Engineer: The target is a DUF4433 domain-containing protein from the Terrabacteria group.

Target sequence: MRLFHVSEEDSIDIFNPRIPERNDLDKSVGLVWAIDEQRLPNFLTPRNCPRITYHVGEKTSVKDKRVYFTTPDIKHVVIIESKWFEAMKNTSLFIYEFDPKDFELQDSIAGYYISKVRQIPIAKYIISDLFAALFERNVELRVVKNLWDISDRIKGTTLNWSICRMGYAQPRM

Starting nanobody, numbered sequentially along its chain: QVQLVESGGGLVQVGGSLRLSCVVSGSFFDDDIIGWYRQAPGKRREMVADIANEENIYYAGSVKGRFTISRDNAKKTSYLQMNNVKPEDTGVYYCRLDGEAQYWGQGTQVTVSS

Co-folded model of the target and the binder:
């Protein structure tokens, strides 16, 4: 299992546990957050970028595989609004990899893991071209004028989907 | 981990008003869609309203003009103000948060009596 943290900040040498804002977590203990490899493409976007992501899951129907993917070899899609194209082109990201040893699963749906101890990254990857990073991971990128029609449609599917930061999306048409 | 707790359900007379609340814990609430859904006996769960921000609010046609959705990000809470309720508004009302995953509350019963 590989665990990652994506940041716009280049120079993070040590991830110190931070007190969570969430009420369901022990607020007396700071946390370091990580994501699994399957969800990593969902974070290869600029900060606050509204987006729809989806990938093939164990329960994904044959119909949804045919309808929502351009070719059978594509299993992951990221969709952004055209307003964010220039930001995505001009954003560099840094992927910090952790040893999973001191991490535990926090959210199996979102692929979130947490650690109560400080983490020193075992690797750091510089991503200067977010488009290339998605394409080499066999992720299809779609750039659309408005996310809302797709957002409404994807909610009724058997795909593993997420809809993030929609407060920054263009208004509904 | 992410928990949504609805409250404020109960019995309300036709034409009356009721306010539902949904408190969210365990997630970044502020920039994600929070919505209300309902399910009547023997029917499919249907969307009632959702809100991403003040400029991005949706209402189902059956409730538009009667229901108002809002959110208070400081309290991590969404509200559904139900006015001029009708018998067809009877059902279990659920909130849902859409972010890195979809999270549902357990539901609160609303019963409209004549």
């Amino acid at each position: 299992m590989r665990l990652f943290h994506v940041s716009e900040e280049d120079s993070i040498d040590i991830f110190n546990p931070r007190i969570p804002e969430r009420n369901d977590l022990d607020k007396s203990v700071g946390l370091v957050w990580a994501i699994d490899e399957q969800r990593l493409p969902n974070f290869l976007t600029p900060r606050n970028c509204p987006r729809i992501t989806y990938h093939v899951g164990e329960k994904t129907s044959v119909k949804d595989k045919r309808v929502y993917f351009t070719t059978p070899d594509i299993k992951h899609v990221v969709i952004i609004e055209s307003k964010w194209f220039e930001a995505m082109k001009n954003t560099s990201l840094f992927i910090y990899e952790f040893d999973p040893k001191d991490f535990e699963l926090q959210d199996s749906i979102a692929g979130y893991y947490i650690s109560k101890v400080r983490q020193i990254p075992i690797a750091k990857y510089i991503i200067s071209d977010l488009f290339a990073a998605l394409f080499e991971r066999n992720v299809e990128l779609r750039v659309v004028k408005n996310l809302w029609d797709i957002s409404d449609r994807i909610k009724g599917t058997t795909l593993n989907w997420s809809i993030c930061r929609m407060g920054y999306a263009q208004p509904r048409m | 981990q992410v928990q949504l707790v609805e409250s404020g359900g109960g019995l309300v007379q036709v034409g009356g008003s009721l306010r539902l609340s949904c408190v969210v814990s365990g997630s970044f609430f502020d920039d994600d869609i929070i919505g209300w859904y309902r399910q009547a006996p023997g029917k499919r769960r249907e969307m009632v309203a959702d809100i991403a921000n003040e400029e991005n609010i949706y209402y189902a046609g059956s409730v538009k003009g009667r229901f108002t959705i809002s959110r208070d990000n400081a309290k991590k809470t969404s509200y559904l103000q139900m006015n001029n309720v009708k018998p067809e508004d009877t059902g279990v009302y659920y909130c849902r948060l859409d972010g890195e995953a979809q999270y549902w509350g357990q539901g609160t019963q609303v019963t409209v009596s004549s």

Analyst: All structures and outcomes here are computed predictions about the binding interface, not measurements.

Engineer: The first variant puts proline in place of Ile33 and glycine in place of Asp98. In CDR1, Ile33 rests against the target's Trp148 and Met166; in CDR3, Asp98 pairs with target Lys155 and touches Trp161. Can this variant out-bind the starting template?

Analyst: No, it is predicted to fall short. No reliable binding mode emerges. Losing hydrophobic contact or the salt bridge could be responsible, but the substitutions can't be separated.

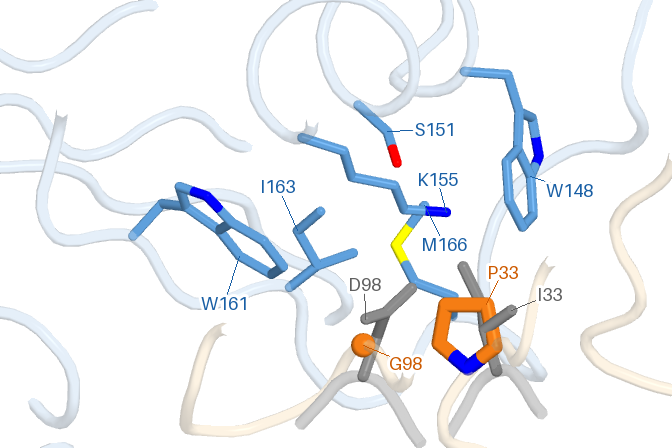
Proline in place of Ile33 and glycine in place of Asp98, with old side chains gray, new ones orange, and target residues including Trp148, Lys155 and Met166 blue. The close-ups each come from a single predicted structure, whose polar contacts are dashed; the text follows the consensus of the predictions, so the two can differ.

Engineer: Gly99 in CDR3 hydrogen-bonds to target Ile163, backbone to backbone. Does tyrosine in its place weaken or strengthen the association?

Analyst: It greatly weakens the predicted association. The nanobody's placement becomes uncertain, perhaps because the ring can't fit where the backbones meet.

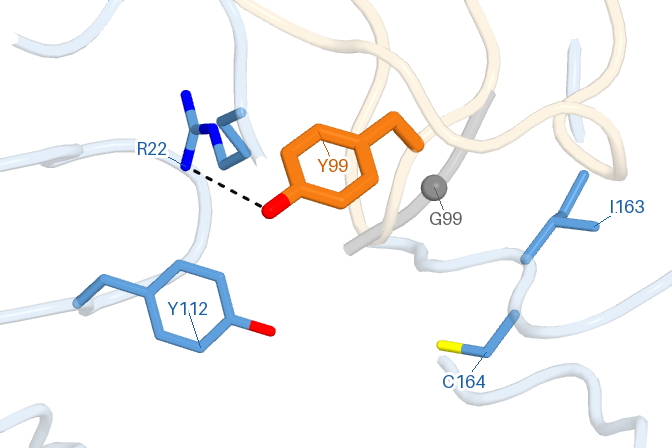
Tyrosine in place of Gly99, with target Tyr112, Ile163 and Cys164.

Engineer: The backbone of Gly26 in CDR1 hydrogen-bonds to target Arg22 and Asp24, while Tyr58 in CDR2 lies against target Arg172. What does lysine in place of each do to affinity?

Analyst: It raises predicted affinity, and this becomes the template. Lys58 forms a salt bridge with target Asp152 and still touches Arg172 despite their like charges. Lys26 finds no lasting partner. Binder Glu100 also trades a salt bridge with target Arg51 for a hydrogen bond to Tyr112. The Asp152 pairing plausibly explains the gain, though it isn't isolated.

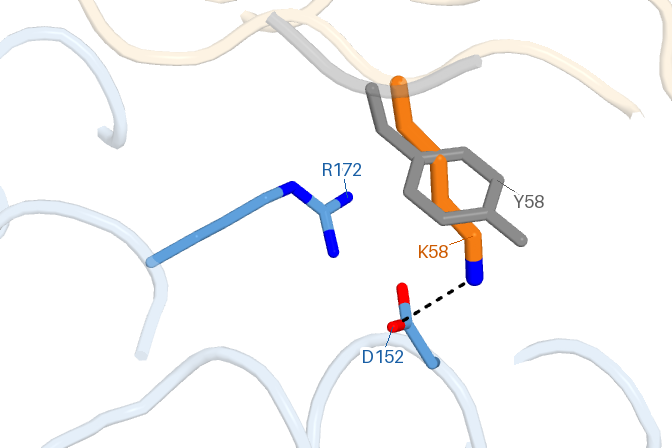
Lysine in place of Tyr58, with target Asp152 and Arg172.

Engineer: Next is aspartate in place of Asn56, with lysine in place of Glu100. Asn56 in CDR2 touches target Trp148 and Pro171 and bonds to Arg172's backbone. Glu100 in CDR3 nestles among target Phe43, Tyr112 and Cys164. Is this going to bind worse?

Analyst: Yes, far worse in the prediction, with no dependable pose. Reversing the charge at such a well-connected position as 100 is a likely cause, but Asp56 may contribute.

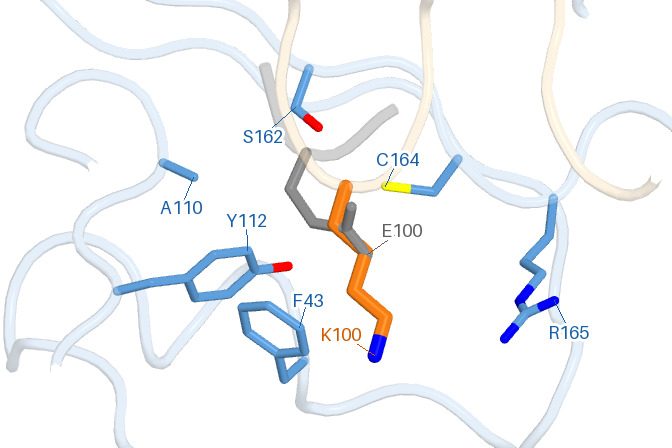
Lysine in place of Glu100, with target Phe43, Tyr112 and Cys164.

Engineer: Take arginine in place of Lys58, the partner of target Asp152, and tyrosine in place of Arg96, which sits in CDR3 near the like-charged target Lys155. Can that out-bind the template?

Analyst: No, the prediction is a tie, so the template stays. Arg58 keeps the salt bridge but now approaches Lys155, which Tyr96 only grazes. Binder Gln102 loses its hydrogen bond to target Trp161. One repulsion may simply replace another.

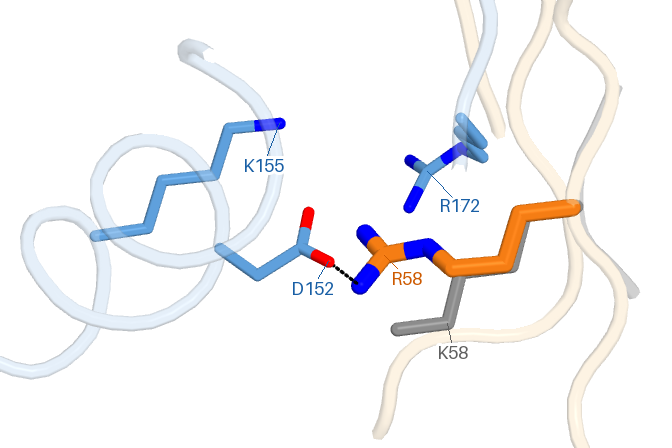
Arginine in place of Lys58, with target Asp152, Lys155 and Arg172.

Engineer: Does serine in place of Gly99, at the backbone bond to target Ile163, weaken or strengthen the association?

Analyst: It strengthens the modelled association and joins the template. The backbone bond persists, binder Ala52 regains contact with target Met166, and the salt bridge to target Arg165 passes from binder Asp31 to Asp32. Serine adds no contact itself, so it may steady the loop while fitting where tyrosine apparently cannot.

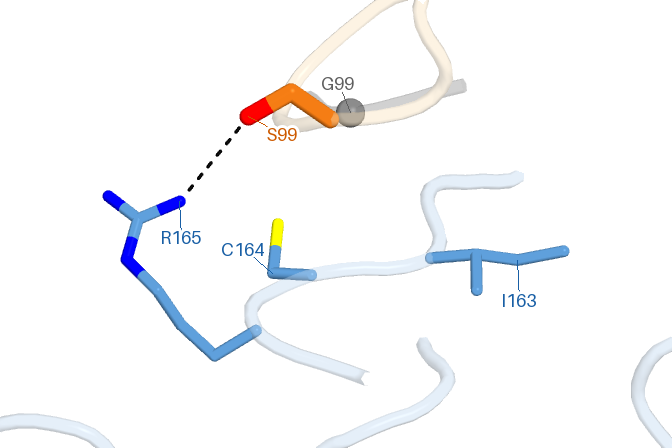
Serine in place of Gly99, with target Ile163, Cys164 and Arg165.

Engineer: What does alanine in place of Asn56 do to affinity, given that asparagine touches target Trp148 and Pro171 and bonds to Arg172?

Analyst: It raises computed affinity and is carried forward. Ala56 keeps the Trp148 contact, while neighbouring Glu55 now meets Pro171 and bonds to Arg172 backbone to backbone. A small nonpolar group probably suits the tryptophan ring and lets the loop settle.

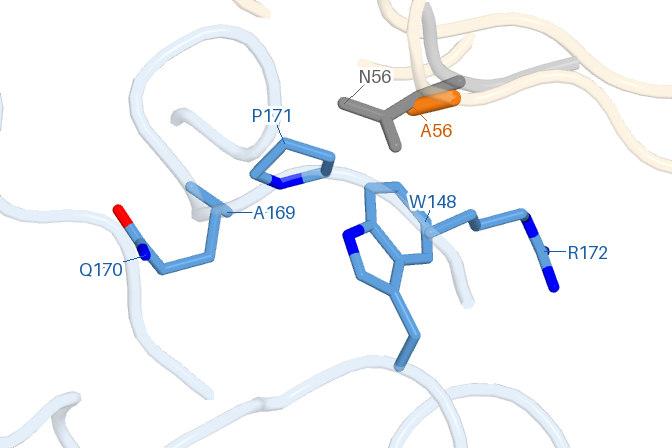
Alanine in place of Asn56, with target Trp148, Pro171 and Arg172.

Engineer: Asp31 in CDR1 lies against target Arg165 and Tyr168, hydrogen-bonds to that tyrosine, and makes backbone bonds with Met166 and Gly167. Is a variant with serine in its place going to bind worse?

Analyst: Yes, predicted binding is much worse. The nanobody shifts, Ser31 has no stable contact, and binder Glu100 leaves target Phe43. Aspartate may help hold CDR1 in position in this template.

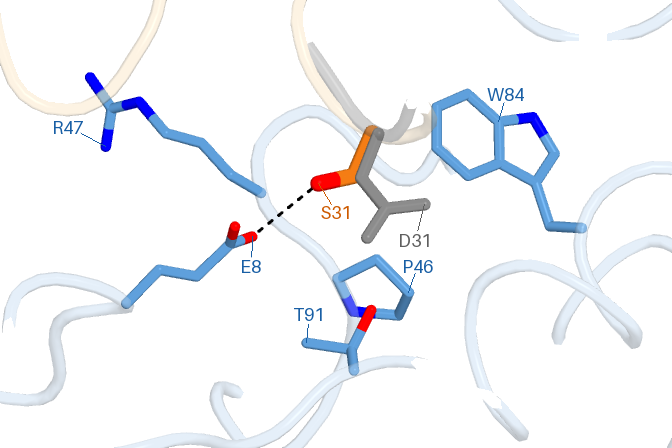
Serine in place of Asp31, with the old binder overlaid on the new pose and target Glu8, Pro46, Arg47 and Trp84 drawn.

Engineer: Now tyrosine in place of Phe28, a CDR1 residue leaning on target Arg165, and isoleucine in place of Arg96, near target Lys155. Can this out-bind the template?

Analyst: No, it is predicted to fall far short. Neither new residue holds a target contact. Binder Glu100 loses target Phe43, and binder Gln102 loses its bond to target Trp161. The added hydroxyl or the branched isoleucine might disturb its loop, but the blame can't be assigned.

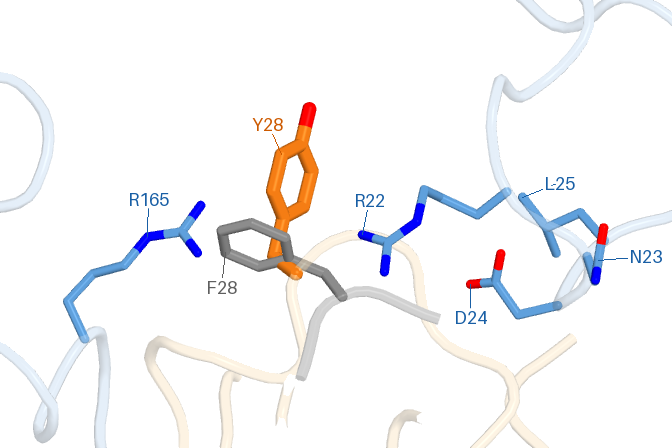
Tyrosine in place of Phe28, with target Arg22, Asp24 and Arg165.

Engineer: In CDR2, Asn53 bonds to the backbone of target Gly167, and Glu55 meets target Pro171 and Arg172. Does tyrosine in place of Asn53, with serine in place of Glu55, weaken or strengthen the association?

Analyst: Neither, by the prediction, and the template stands. Tyr53 rests on Gly167 and bonds to the backbones of target Ala169 and Gln170, seemingly an even exchange. Ser55 preserves glutamate's contacts, whose hydrogen bond needs only the backbone.

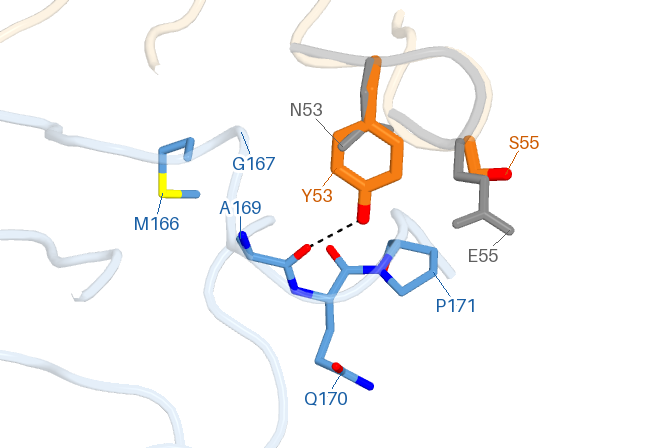
Tyrosine in place of Asn53 and serine in place of Glu55, with target Gly167, Ala169, Gln170 and Pro171.

Engineer: Lys58 pairs with target Asp152, and Arg96 sits near target Lys155. What do leucine in place of Lys58 and lysine in place of Arg96 do to affinity?

Analyst: They sharply reduce expected affinity, leaving no trustworthy pose. Leucine cannot form the salt bridge, which seems the likelier cause, although lysine at 96 could matter despite keeping the charge.

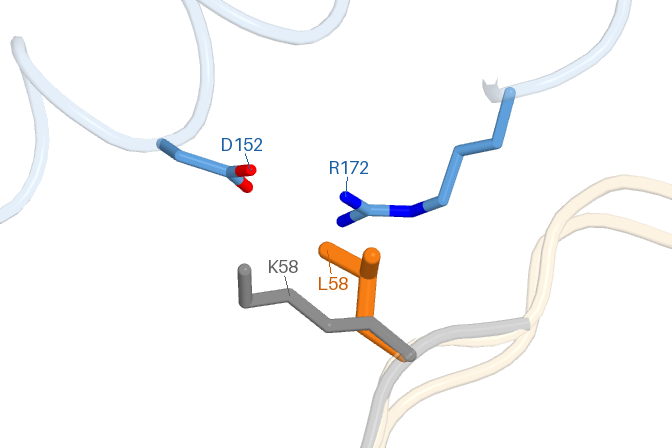
Leucine in place of Lys58, overlaid on the template's pose, with target Asp152 and Arg172.

Engineer: With valine in place of Ser99, the backbone partner of target Ile163, is the nanobody going to bind worse?

Analyst: Yes, far worse as modelled. Yet that bond survives, and binder Glu100 gains a backbone hydrogen bond to target Ser162, so the contacts don't explain the drop. Valine's branching may strain the loop.

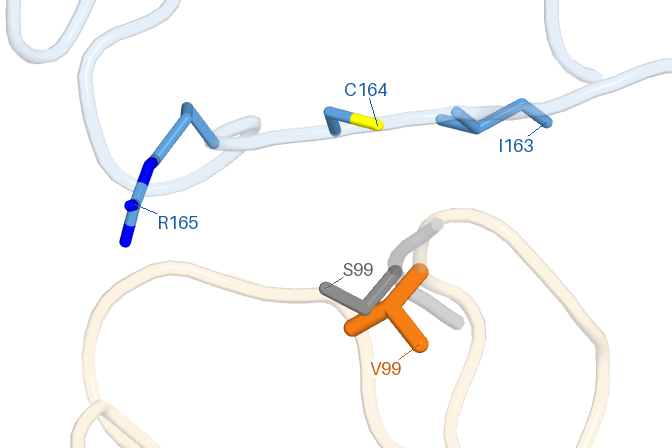
Valine in place of Ser99, with target Ile163, Cys164 and Arg165.

Engineer: Asp50 in CDR2 forms salt bridges with target Lys155 and Arg172, though it is also near Asp152. Can a variant with threonine in its place out-bind the template?

Analyst: No, it falls far short in the prediction, and no convincing complex emerges. The acid probably offsets the positive charge gathered there, including the binder's own Lys58, as neutral threonine cannot.

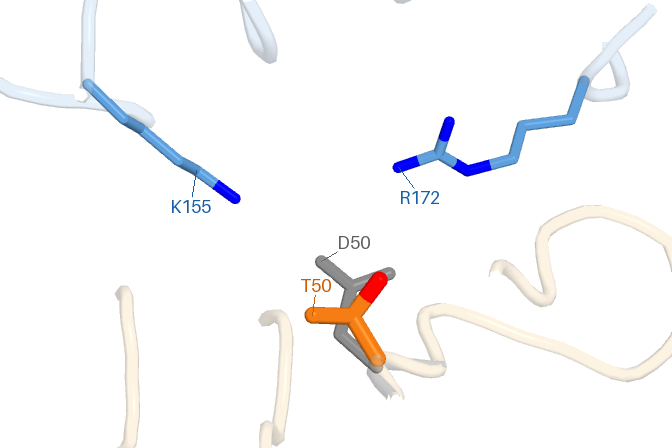
Threonine in place of Asp50, overlaid on the template's pose, with target Lys155 and Arg172.

Engineer: Consider tyrosine in place of Ser27 with serine in place of Asp31, both in CDR1. Ser27 has no regular partner, while Asp31 holds the target from Arg165 to Tyr168. Does this weaken or strengthen the association?

Analyst: It is predicted to do neither, so the template is unchanged. Tyr27 just brushes target Glu21. Ser31 keeps the packing and backbone bonds, losing only the hydrogen bond to Tyr168. Since Ser31 alone fares so badly, Tyr27 appears to compensate, though its faint contact doesn't explain how.

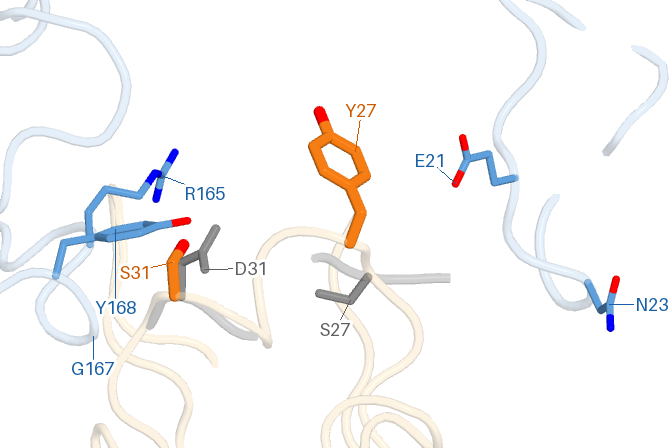
Tyrosine in place of Ser27 and serine in place of Asp31, with target Glu21, Arg165 and Tyr168.

Engineer: Glu55 touches target Pro171 and shares a backbone bond with Arg172. What does glutamine in its place do to affinity?

Analyst: It leaves predicted affinity about the same and isn't kept. Those contacts remain, although binder Phe28 slips off target Arg165. The charge at 55 seems dispensable.

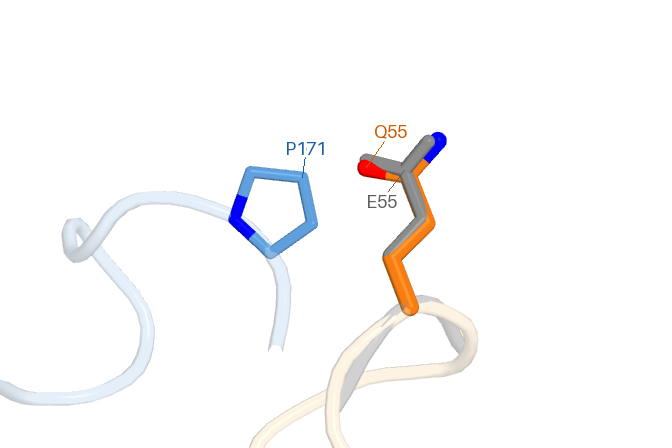
Glutamine in place of Glu55, with target Pro171.

Engineer: Which design comes out best overall?

Analyst: The template with lysine in place of both Gly26 and Tyr58, alanine in place of Asn56, and serine in place of Gly99. It is predicted to bind far better than the start, with a confidently modelled interface.

Final sequence: QVQLVESGGGLVQVGGSLRLSCVVSKSFFDDDIIGWYRQAPGKRREMVADIANEEAIKYAGSVKGRFTISRDNAKKTSYLQMNNVKPEDTGVYYCRLDSEAQYWGQGTQVTVSS

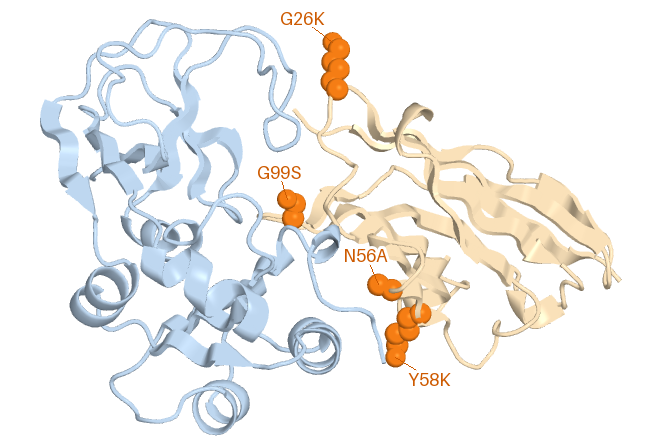
The final complex, with the target pale blue, the binder pale orange, and side chains that differ from the start as orange spheres.

Engineer: What does this target want from a binder?

Analyst: The predictions favor backbone pairing, with binder position 99 against target Ile163, 31 against Met166 and Gly167, and 55 against Arg172. Position 99 prefers a small, unbranched side chain, with serine the best tried. Aspartate is the safer choice at 31, while 55 tolerates other polar residues.

They also favor matched charges: binder Asp50 facing target Lys155 and Arg172, binder Asp98 facing Lys155, and probably lysine or arginine at 58 facing target Asp152. Nonpolar Ile33, Ala52 and Ala56 on the binder cover target Trp148, and binder Glu100 fits against target Phe43, Tyr112 and Cys164.

The predictions argue against bulk or branching at 99, removing the acid at 50, and serine at 31 on its own. Proline at 33, glycine at 98, aspartate at 56, lysine at 100, leucine at 58, tyrosine at 28, and isoleucine or lysine at 96 also look risky, though that evidence comes only from paired substitutions.